Interviewer: The target is glycine cleavage system H protein: MTQVPDNLKYNRTHEWTRLEDDGTLTIGITDHAQSELGDLVFVETPTVGRHYDAEEACAVVESVKAASDIYAPVGGEVIEANSELQDSPELVNTDPYGEGWIMRIRPDDSDDLEQLLDPEDYQDLVADEE

The starting design is an antibody Fv: VH: QVQLQESGPGLVKPSETLSLTCTVSGFFLSFNEAHWVRQAPGKGLEWLGVIDGDGNTNYNTPFTSRLTISVDTSKNQFSLKLSSVTAADTAVYYCARDIAFYLDHWGQGTLVTVSS VL: EIVLTQSPDFQSVTPKEKVTITCRASQSVDKRLHWYQQKPDQSPKLLIKHATELLSGIPSRFSGSGSGTDFTLTINSLEAEDAATYYCQQGYELPWTFGQGTKLEIK

Predicted structure:
């Protein structure tokens, strides 16, 4: 089974979210998502400075098998995108919860994280889909 | 913020079709599952059915012949039609969001009375 | 279909008392058993998910326990605003089912 760290929040569309000490969020795709997609060849990161609504498509990942949209977990403004992914998209495969991060946002309301899936909720959904 | 709101006629005649709409905001139905639950006056909660963003449904057994749930993801709405109603279908009807096999947000409910 | 049987159906309670409500499933639902509170003329409100996990914003006097077939909701020091009807719900298999409800009133 794929890894589901216990310190993150998750979406049904297979994004993970980490709350940072300064109140910003770091976001990427889960180990399950990268495993299902296979080796990534391209990542289109979101536009820095742009506001996205919750569940709005904001980035794209592309493997030899498929392309998939990445959705904002909560409403907020993108403050940083992982520039390493242009040259090294495989970081999403090899280190999905670390160097494979995709974007950072400043959320509109920090309480919106409470509406995201806990690790146990996400594990149940992934197990049920298989 | 996640919100769900039921709407539709409060009075329906016997043998006719009960029709309700749930309008949601703060999440997209294309990525989520949504349920209908009802409660007859003074009674418990009764699960009616579920729909996903692709339009796949599952209905509680007593309702399989009379119940249709549908979704319009472009309007962030889903609906309920219950045909051939009787007084036994008088209830408060709730729509609710399914996040991980539980209903984390509910609409306020709408009372539908079936009466001649 | 999985039947959930709650006990008691009704209880009149004094503030500050400990209240225990049980829910028994006709077959195992693992930990996919959830508790809701419904106050008069209001929609149900989720209190506890996955048998034991208290939702954010719910007072810590509420707790849940159990797995499999036998589940318990506990209110450790009842307050007047806890007067409501409580329902368990299983999310293990479709059709989803609710217990018949437990009504708590204040003496």
């Amino acid at each position: 089974m794929t890894q589901v760290p216990d310190n993150l929040k998750y979406n049904r569309t297979h994004e993970w979210t980490r709350l940072e000490d300064d109140g910003t969020l770091t976001i990427g795709i889960t180990d399950h998502a990268q495993s299902e997609l296979g080796d990534l060849v391209f990542v289109e990161t979101p536009t820095v400075g742009r506001h996205y609504d919750a569940e709005e498509a904001c980035a794209v990942v592309e493997s030899v098998k498929a392309a998939s949209d990445i959705y904002a977990p909560v409403g907020g403004e993108v403050i940083e995108a992982n520039s390493e992914l242009q040259d090294s998209p495989e970081l999403v495969n090899t280190d999905p919860y670390g160097e494979g991060w995709i974007m950072r946002i400043r959320p509109d309301d920090s309480d919106d994280l409470e509406q995201l899936l806990d690790p146990e909720d996400y594990q149940d959904l992934v197990a049920d889909e298989e | 913020q996640v919100q769900l709101q039921e709407s539709g006629p409060g009075l329906v005649k016997p043998s006719e079709t009960l029709s309700l709409t749930c309008t949601v905001s703060g999440f997209f139905l294309s990525f989520n599952e949504a349920h209908w639950v009802r409660q007859a006056p003074g009674k418990g909660l009764e699960w009616l059915g579920v729909i996903d963003g692709d339009g796949n449904t599952n209905y509680n057994t007593p309702f399989t012949s009379r119940l249709t749930i549908s979704v319009d993801t472009s309007k962030n709405q889903f609906s309920l039609k219950l045909s051939s109603v009787t007084a036994a279908d008088t209830a408060v009807y709730y729509c609710a969001r399914d996040i991980a096999f539980y209903l984390d947000h509910w609409g306020q409910g709408t009372l539908v009375t079936v009466s001649s | 279909e999985i039947v959930l049987t709650q006990s008691p159906d009704f209880q009149s309670v004094t503030p500050k008392e400990k209240v225990t409500i049980t829910c028994r499933a006709s077959q195992s639902v693992d930990k996919r058993l959830h508790w809701y509170q419904q106050k008069p003329d209001q929609s149900p409100k989720l209190l506890i998910k996955h048998a034991t996990e208290l939702l954010s914003g719910i007072p810590s006097r509420f707790s849940g326990s159990g797995s499999g077939t036998d589940f318990t909701l506990t209110i450790n020091s009842l307050e007047a605003e806890d007067a409501a009807t409580y329902y368990c719900q299983q999310g293990y298999e479709l059709p989803w089912t609710f217990g018949q409800g437990t009504k708590l009133e204040i003496k």

How does it sit?

Designer: Every structure and outcome here is computed, not measured. H: and L: mark the binder's heavy and light chains, target residues have no prefix, and numbering is sequential along each chain.

H:Ala100, H:Phe101 and H:Tyr102 of CDR-H3 lie against an acidic helix carrying Asp121, Asp124, Leu125 and Asp128. L:Lys49 forms salt bridges with Asp118 and Asp121, and L:Arg32 with Asp128. CDR-H1 meets Arg12, Thr13, Glu55 and Tyr71. Each design is built on the best design so far and compared with it, and only improvements carry forward.

Interviewer: Does L:Glu53 to Ser impair binding?

Designer: No, it improves predicted binding. The glutamate in CDR-L2 sits near Asp118 and Glu120, which share its charge. Serine hydrogen-bonds to Glu120 and probably relieves that repulsion. This becomes the best design so far.

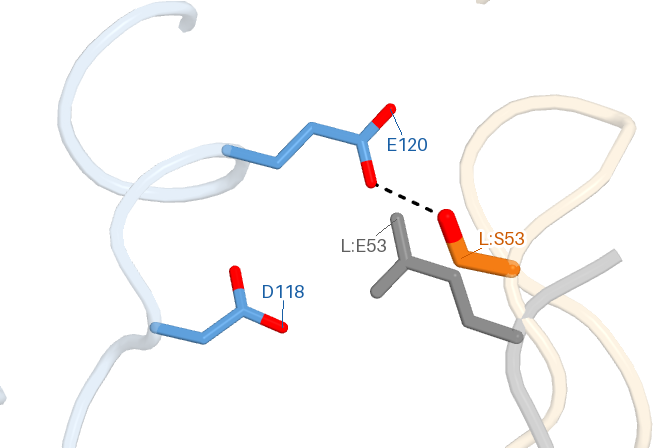
L:Glu53 (gray) to Ser (orange), with the target's Asp118 and Glu120 in blue. Here and below, any dashes link polar atoms that lie close in one sampled model; the text counts only contacts that most of the models share.

Interviewer: Would H:Ala100 to Gly be a gain or a loss?

Designer: A predicted loss. Alanine's methyl group rests against Asp121 and Leu125, whereas glycine only grazes the target. Lost packing and a more flexible loop may both contribute.

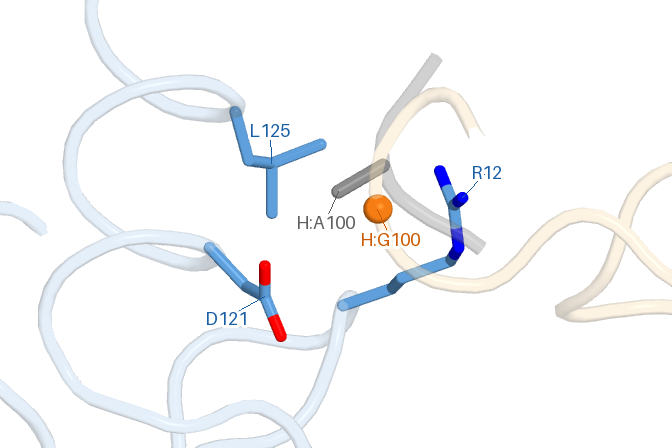
H:Ala100 to Gly, with Arg12, Asp121 and Leu125.

Interviewer: Would skipping H:Arg97 to Ser with L:Ser53 to Arg mean missing a better binder?

Designer: No, predicted binding declines. L:Arg53 gains salt bridges to Glu120 and Asp121, but L:His50 loses its packing against the helix, and H:Ser97 gives up a faint contact with Gln115. Either mutation could be responsible.

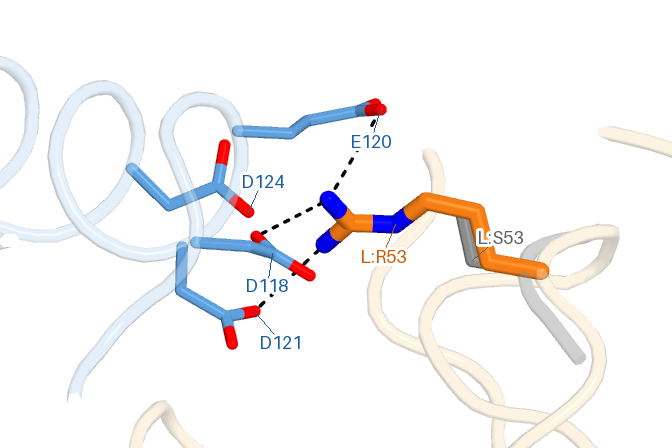
L:Ser53 to Arg, with Asp118, Glu120, Asp121 and Asp124.

Interviewer: Does L:Glu93 to Ser reduce affinity?

Designer: No, modelled affinity stays about the same. Neither residue makes steady contact from this CDR-L3 position, so removing an acid seems to help only near the target's own acids.

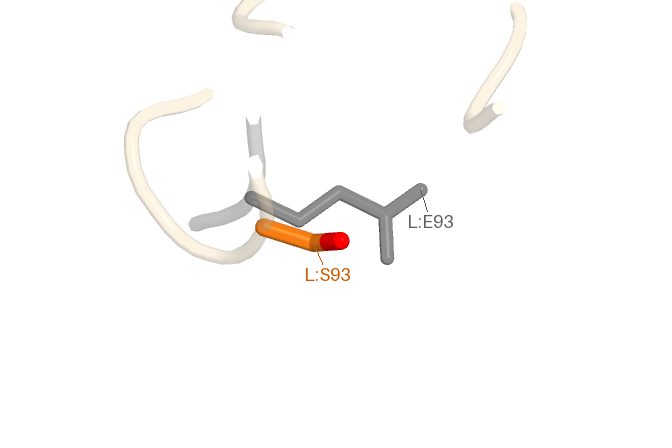
L:Glu93 to Ser, with no target residue close enough to draw.

Interviewer: Does H:Phe28 to Tyr impair binding?

Designer: No, predicted binding is left intact. Both residues lie against Glu55 and hydrogen-bond to it through their backbone. The added hydroxyl finds no partner on the target.

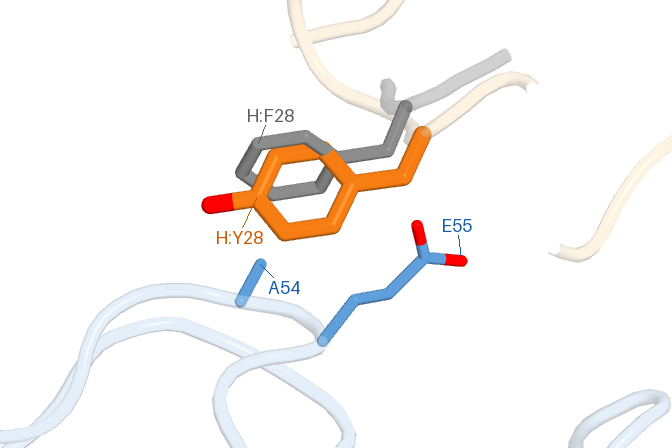
H:Phe28 to Tyr, with Ala54 and Glu55.

Interviewer: Is H:Tyr102 to Thr a gain or a loss?

Designer: A large predicted loss. Tyrosine presses against Asp121 and hydrogen-bonds to it. Threonine is probably too short to do the same, though the complex becomes too uncertain to read contacts from.

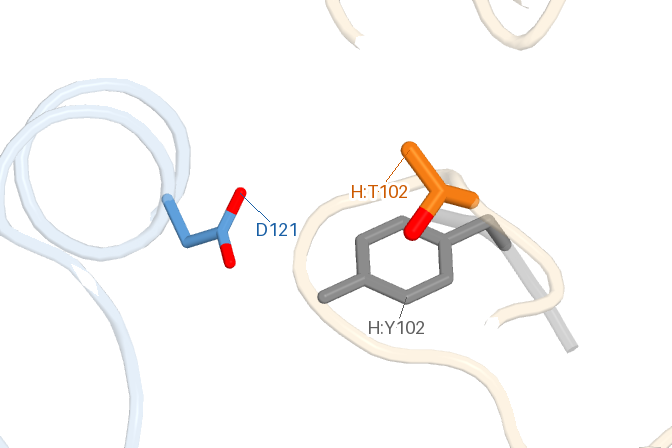
H:Tyr102 to Thr, with Asp121.

Interviewer: If I drop L:Lys49 to His with L:His50 to Asn, do I miss a better binder?

Designer: No, binding is expected to decline. L:Asn50 keeps the hydrogen bond to Asp121 but not the packing against Glu120 and Asp124. The salt bridges from L:Lys49 disappear, as does the one between L:Arg32 and Asp128. Lost charge pairing is a plausible cause, but the mutations come together.

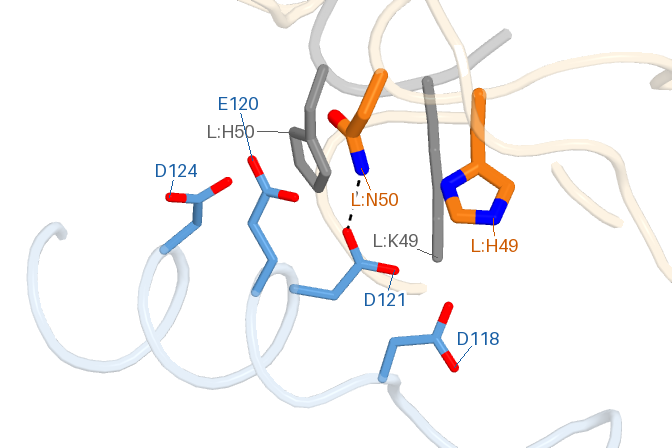
L:Lys49 to His and L:His50 to Asn, with Asp118, Glu120, Asp121 and Asp124.

Interviewer: Does H:Glu33 to Tyr reduce affinity?

Designer: No, computed affinity is about level. A salt bridge with Arg12 gives way to packing against it. Aromatic rings sit well against arginine, which may make this an even trade.

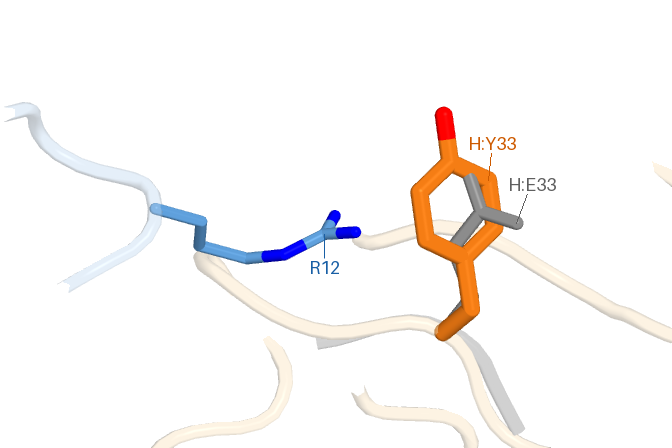
H:Glu33 to Tyr, with Arg12.

Interviewer: Does H:Phe31 to Lys with L:Trp96 to Ser impair binding?

Designer: Yes, predicted binding is impaired. Lysine keeps contact with Glu55 and Tyr71 but loses Thr13. Neither residue at L:96 steadily touches the target, yet H:Phe101 loses its packing against Asp124 and Leu125, suggesting an indirect effect.

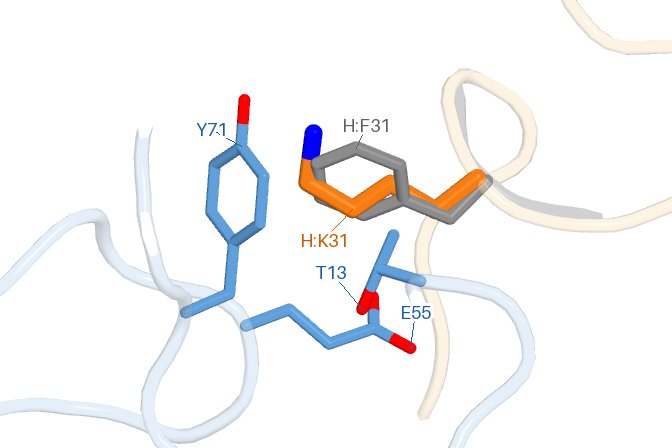
H:Phe31 to Lys, with Thr13, Glu55 and Tyr71.

Interviewer: Would L:Arg32 to His be a gain or a loss?

Designer: Neither, by prediction. In the best design so far, this CDR-L1 arginine forms salt bridges with Asp124 and Asp128. Histidine merely rests against Asp124, so those bridges appear dispensable.

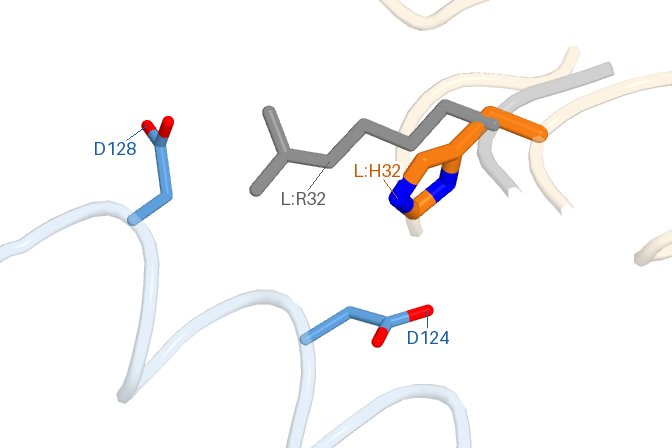
L:Arg32 to His, with Asp124 and Asp128.

Interviewer: What about H:Phe31 to Lys alone? Would dropping it mean missing a better binder?

Designer: No, it is predicted to bind about the same. The Thr13 contact goes, while H:Asn32 gains a hydrogen bond to Glu55 and H:Asp98 a salt bridge with Arg12. That points to L:Trp96 to Ser in the earlier loss, perhaps because tryptophan supports CDR-H3.

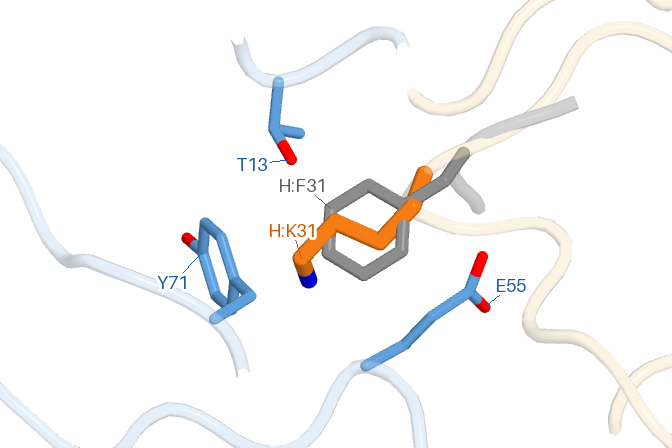
H:Phe31 to Lys, with Thr13, Glu55 and Tyr71.

Interviewer: Does H:Ile99 to Pro with H:Ala100 to Met reduce affinity?

Designer: Yes, predicted affinity falls sharply, and no reliable binding arrangement emerges. H:Ile99 touches Leu117 and makes a backbone hydrogen bond to Arg12. Proline may distort that backbone, or methionine may crowd alanine's place against Asp121 and Leu125.

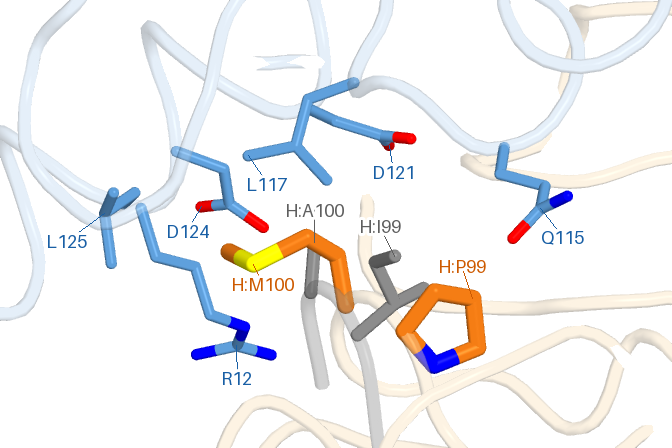
H:Ile99 to Pro and H:Ala100 to Met, with Arg12, Leu117, Asp121 and Leu125 among the residues drawn.

Interviewer: Does H:Phe101 to Asp impair binding?

Designer: Yes, predicted binding is severely impaired. The ring lies across Asp124, Leu125 and Asp128. With aspartate the binder cannot be placed with confidence, plausibly because it removes that packing and brings a negative charge among acids.

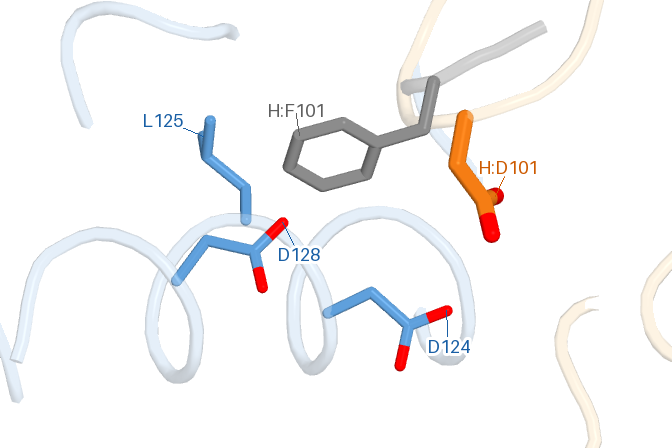
H:Phe101 to Asp, with Asp124, Leu125 and Asp128.

Interviewer: Is H:Phe101 to Met with L:Arg32 to Ser a gain or a loss?

Designer: A large predicted loss, with no dependable structure. Both original residues contact Asp124 and Asp128. Since histidine is tolerated at L:32, I suspect the missing phenyl ring, but serine is smaller than histidine and could contribute.

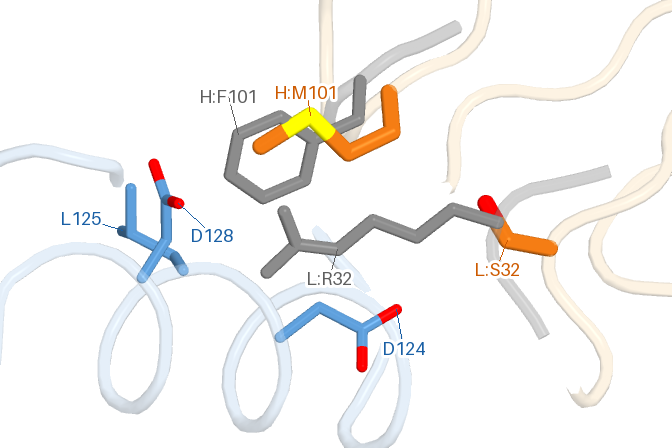
H:Phe101 to Met and L:Arg32 to Ser, with Asp124, Leu125 and Asp128.

Interviewer: Would leaving out H:Phe28 to Asn cost me a better binder?

Designer: No, expected binding is about the same. Asparagine keeps the packing and backbone hydrogen bond to Glu55, so a ring seems unnecessary here. New contacts from H:Val2 and H:His105 to Gln115 bring no evident benefit.

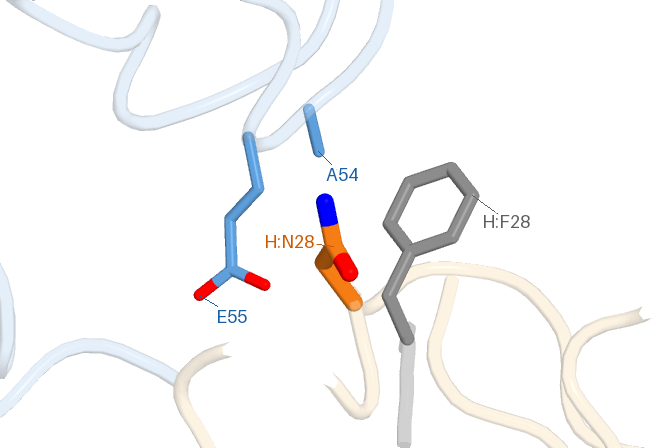
H:Phe28 to Asn, with Ala54 and Glu55.

Interviewer: Does H:Phe31 to Lys with H:Ile99 to Lys reduce affinity?

Designer: No, it raises predicted affinity. H:Lys99 keeps the Arg12 and Leu117 contacts and adds hydrogen bonds to the backbone of Glu114, Gln115 and Leu116. A loop's exposed carbonyls suit lysine's amino group, which isoleucine lacks. H:Lys31 packs only against Tyr71 and is neutral alone, so H:Lys99 probably drives the gain. Both mutations join L:Ser53 in the best design so far.

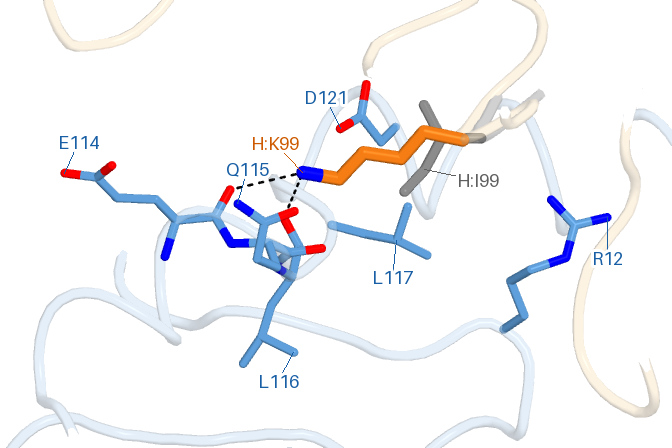
H:Ile99 to Lys, with Arg12, Glu114, Gln115, Leu116, Leu117 and Asp121.

Interviewer: Does H:Phe28 to Lys with L:His50 to Asn impair binding?

Designer: No, it improves predicted binding, and both are carried forward. H:Lys28 keeps the Glu55 contacts, and nearby H:Lys31 gains a hydrogen bond to Tyr71. L:Asn50 still meets Glu120 and Asp121 but loses histidine's hydrogen bond to Asp124, while L:Ser53 loses its own to Glu120. These contacts do not clearly explain the gain. Positive charge near Glu55 may help, but neither mutation appears alone.

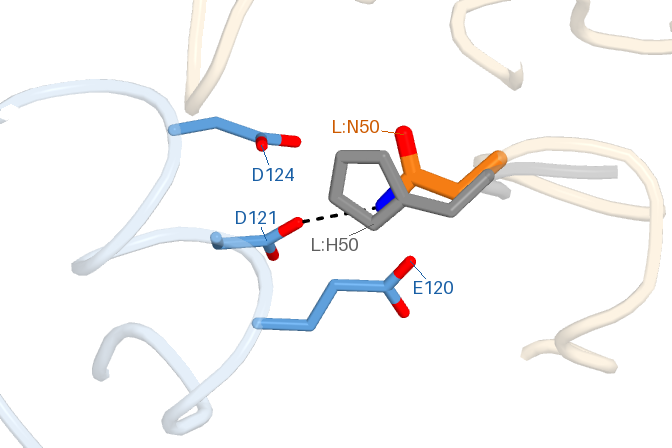
L:His50 to Asn, with Glu120, Asp121 and Asp124.

Interviewer: Which design is best overall?

Designer: That last one, predicted to bind far better than the start, with a confidently modelled interface. It carries H:Phe28 to Lys, H:Phe31 to Lys, H:Ile99 to Lys, L:His50 to Asn and L:Glu53 to Ser: VH: QVQLQESGPGLVKPSETLSLTCTVSGFKLSKNEAHWVRQAPGKGLEWLGVIDGDGNTNYNTPFTSRLTISVDTSKNQFSLKLSSVTAADTAVYYCARDKAFYLDHWGQGTLVTVSS VL: EIVLTQSPDFQSVTPKEKVTITCRASQSVDKRLHWYQQKPDQSPKLLIKNATSLLSGIPSRFSGSGSGTDFTLTINSLEAEDAATYYCQQGYELPWTFGQGTKLEIK

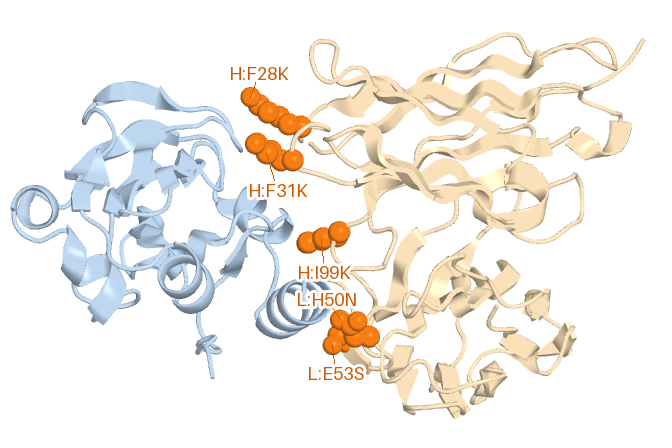
The final complex, with the target pale blue, the binder pale orange and side chains that differ from the start as orange spheres.

Interviewer: What does this target want from a binder?

Designer: The predictions favor an interface carried by CDR-H3: lysine at H:99 to reach the backbone of Glu114 through Leu116, alanine at H:100 to fit against the helix, phenylalanine at H:101 over Leu125, and tyrosine at H:102 to bond with Asp121. Around that core, they favor a small, neutral polar residue at L:53 and probably lysine at L:49, facing the target's acids. Lysine at H:28 and asparagine at L:50 are favored as a pair, while H:28, H:31, H:33, L:32 and L:93 each tolerate some change.

They disfavor acids facing the acidic helix, smaller side chains at H:100 through H:102 and, less certainly, replacing L:Trp96, which seems to matter without steadily touching the target.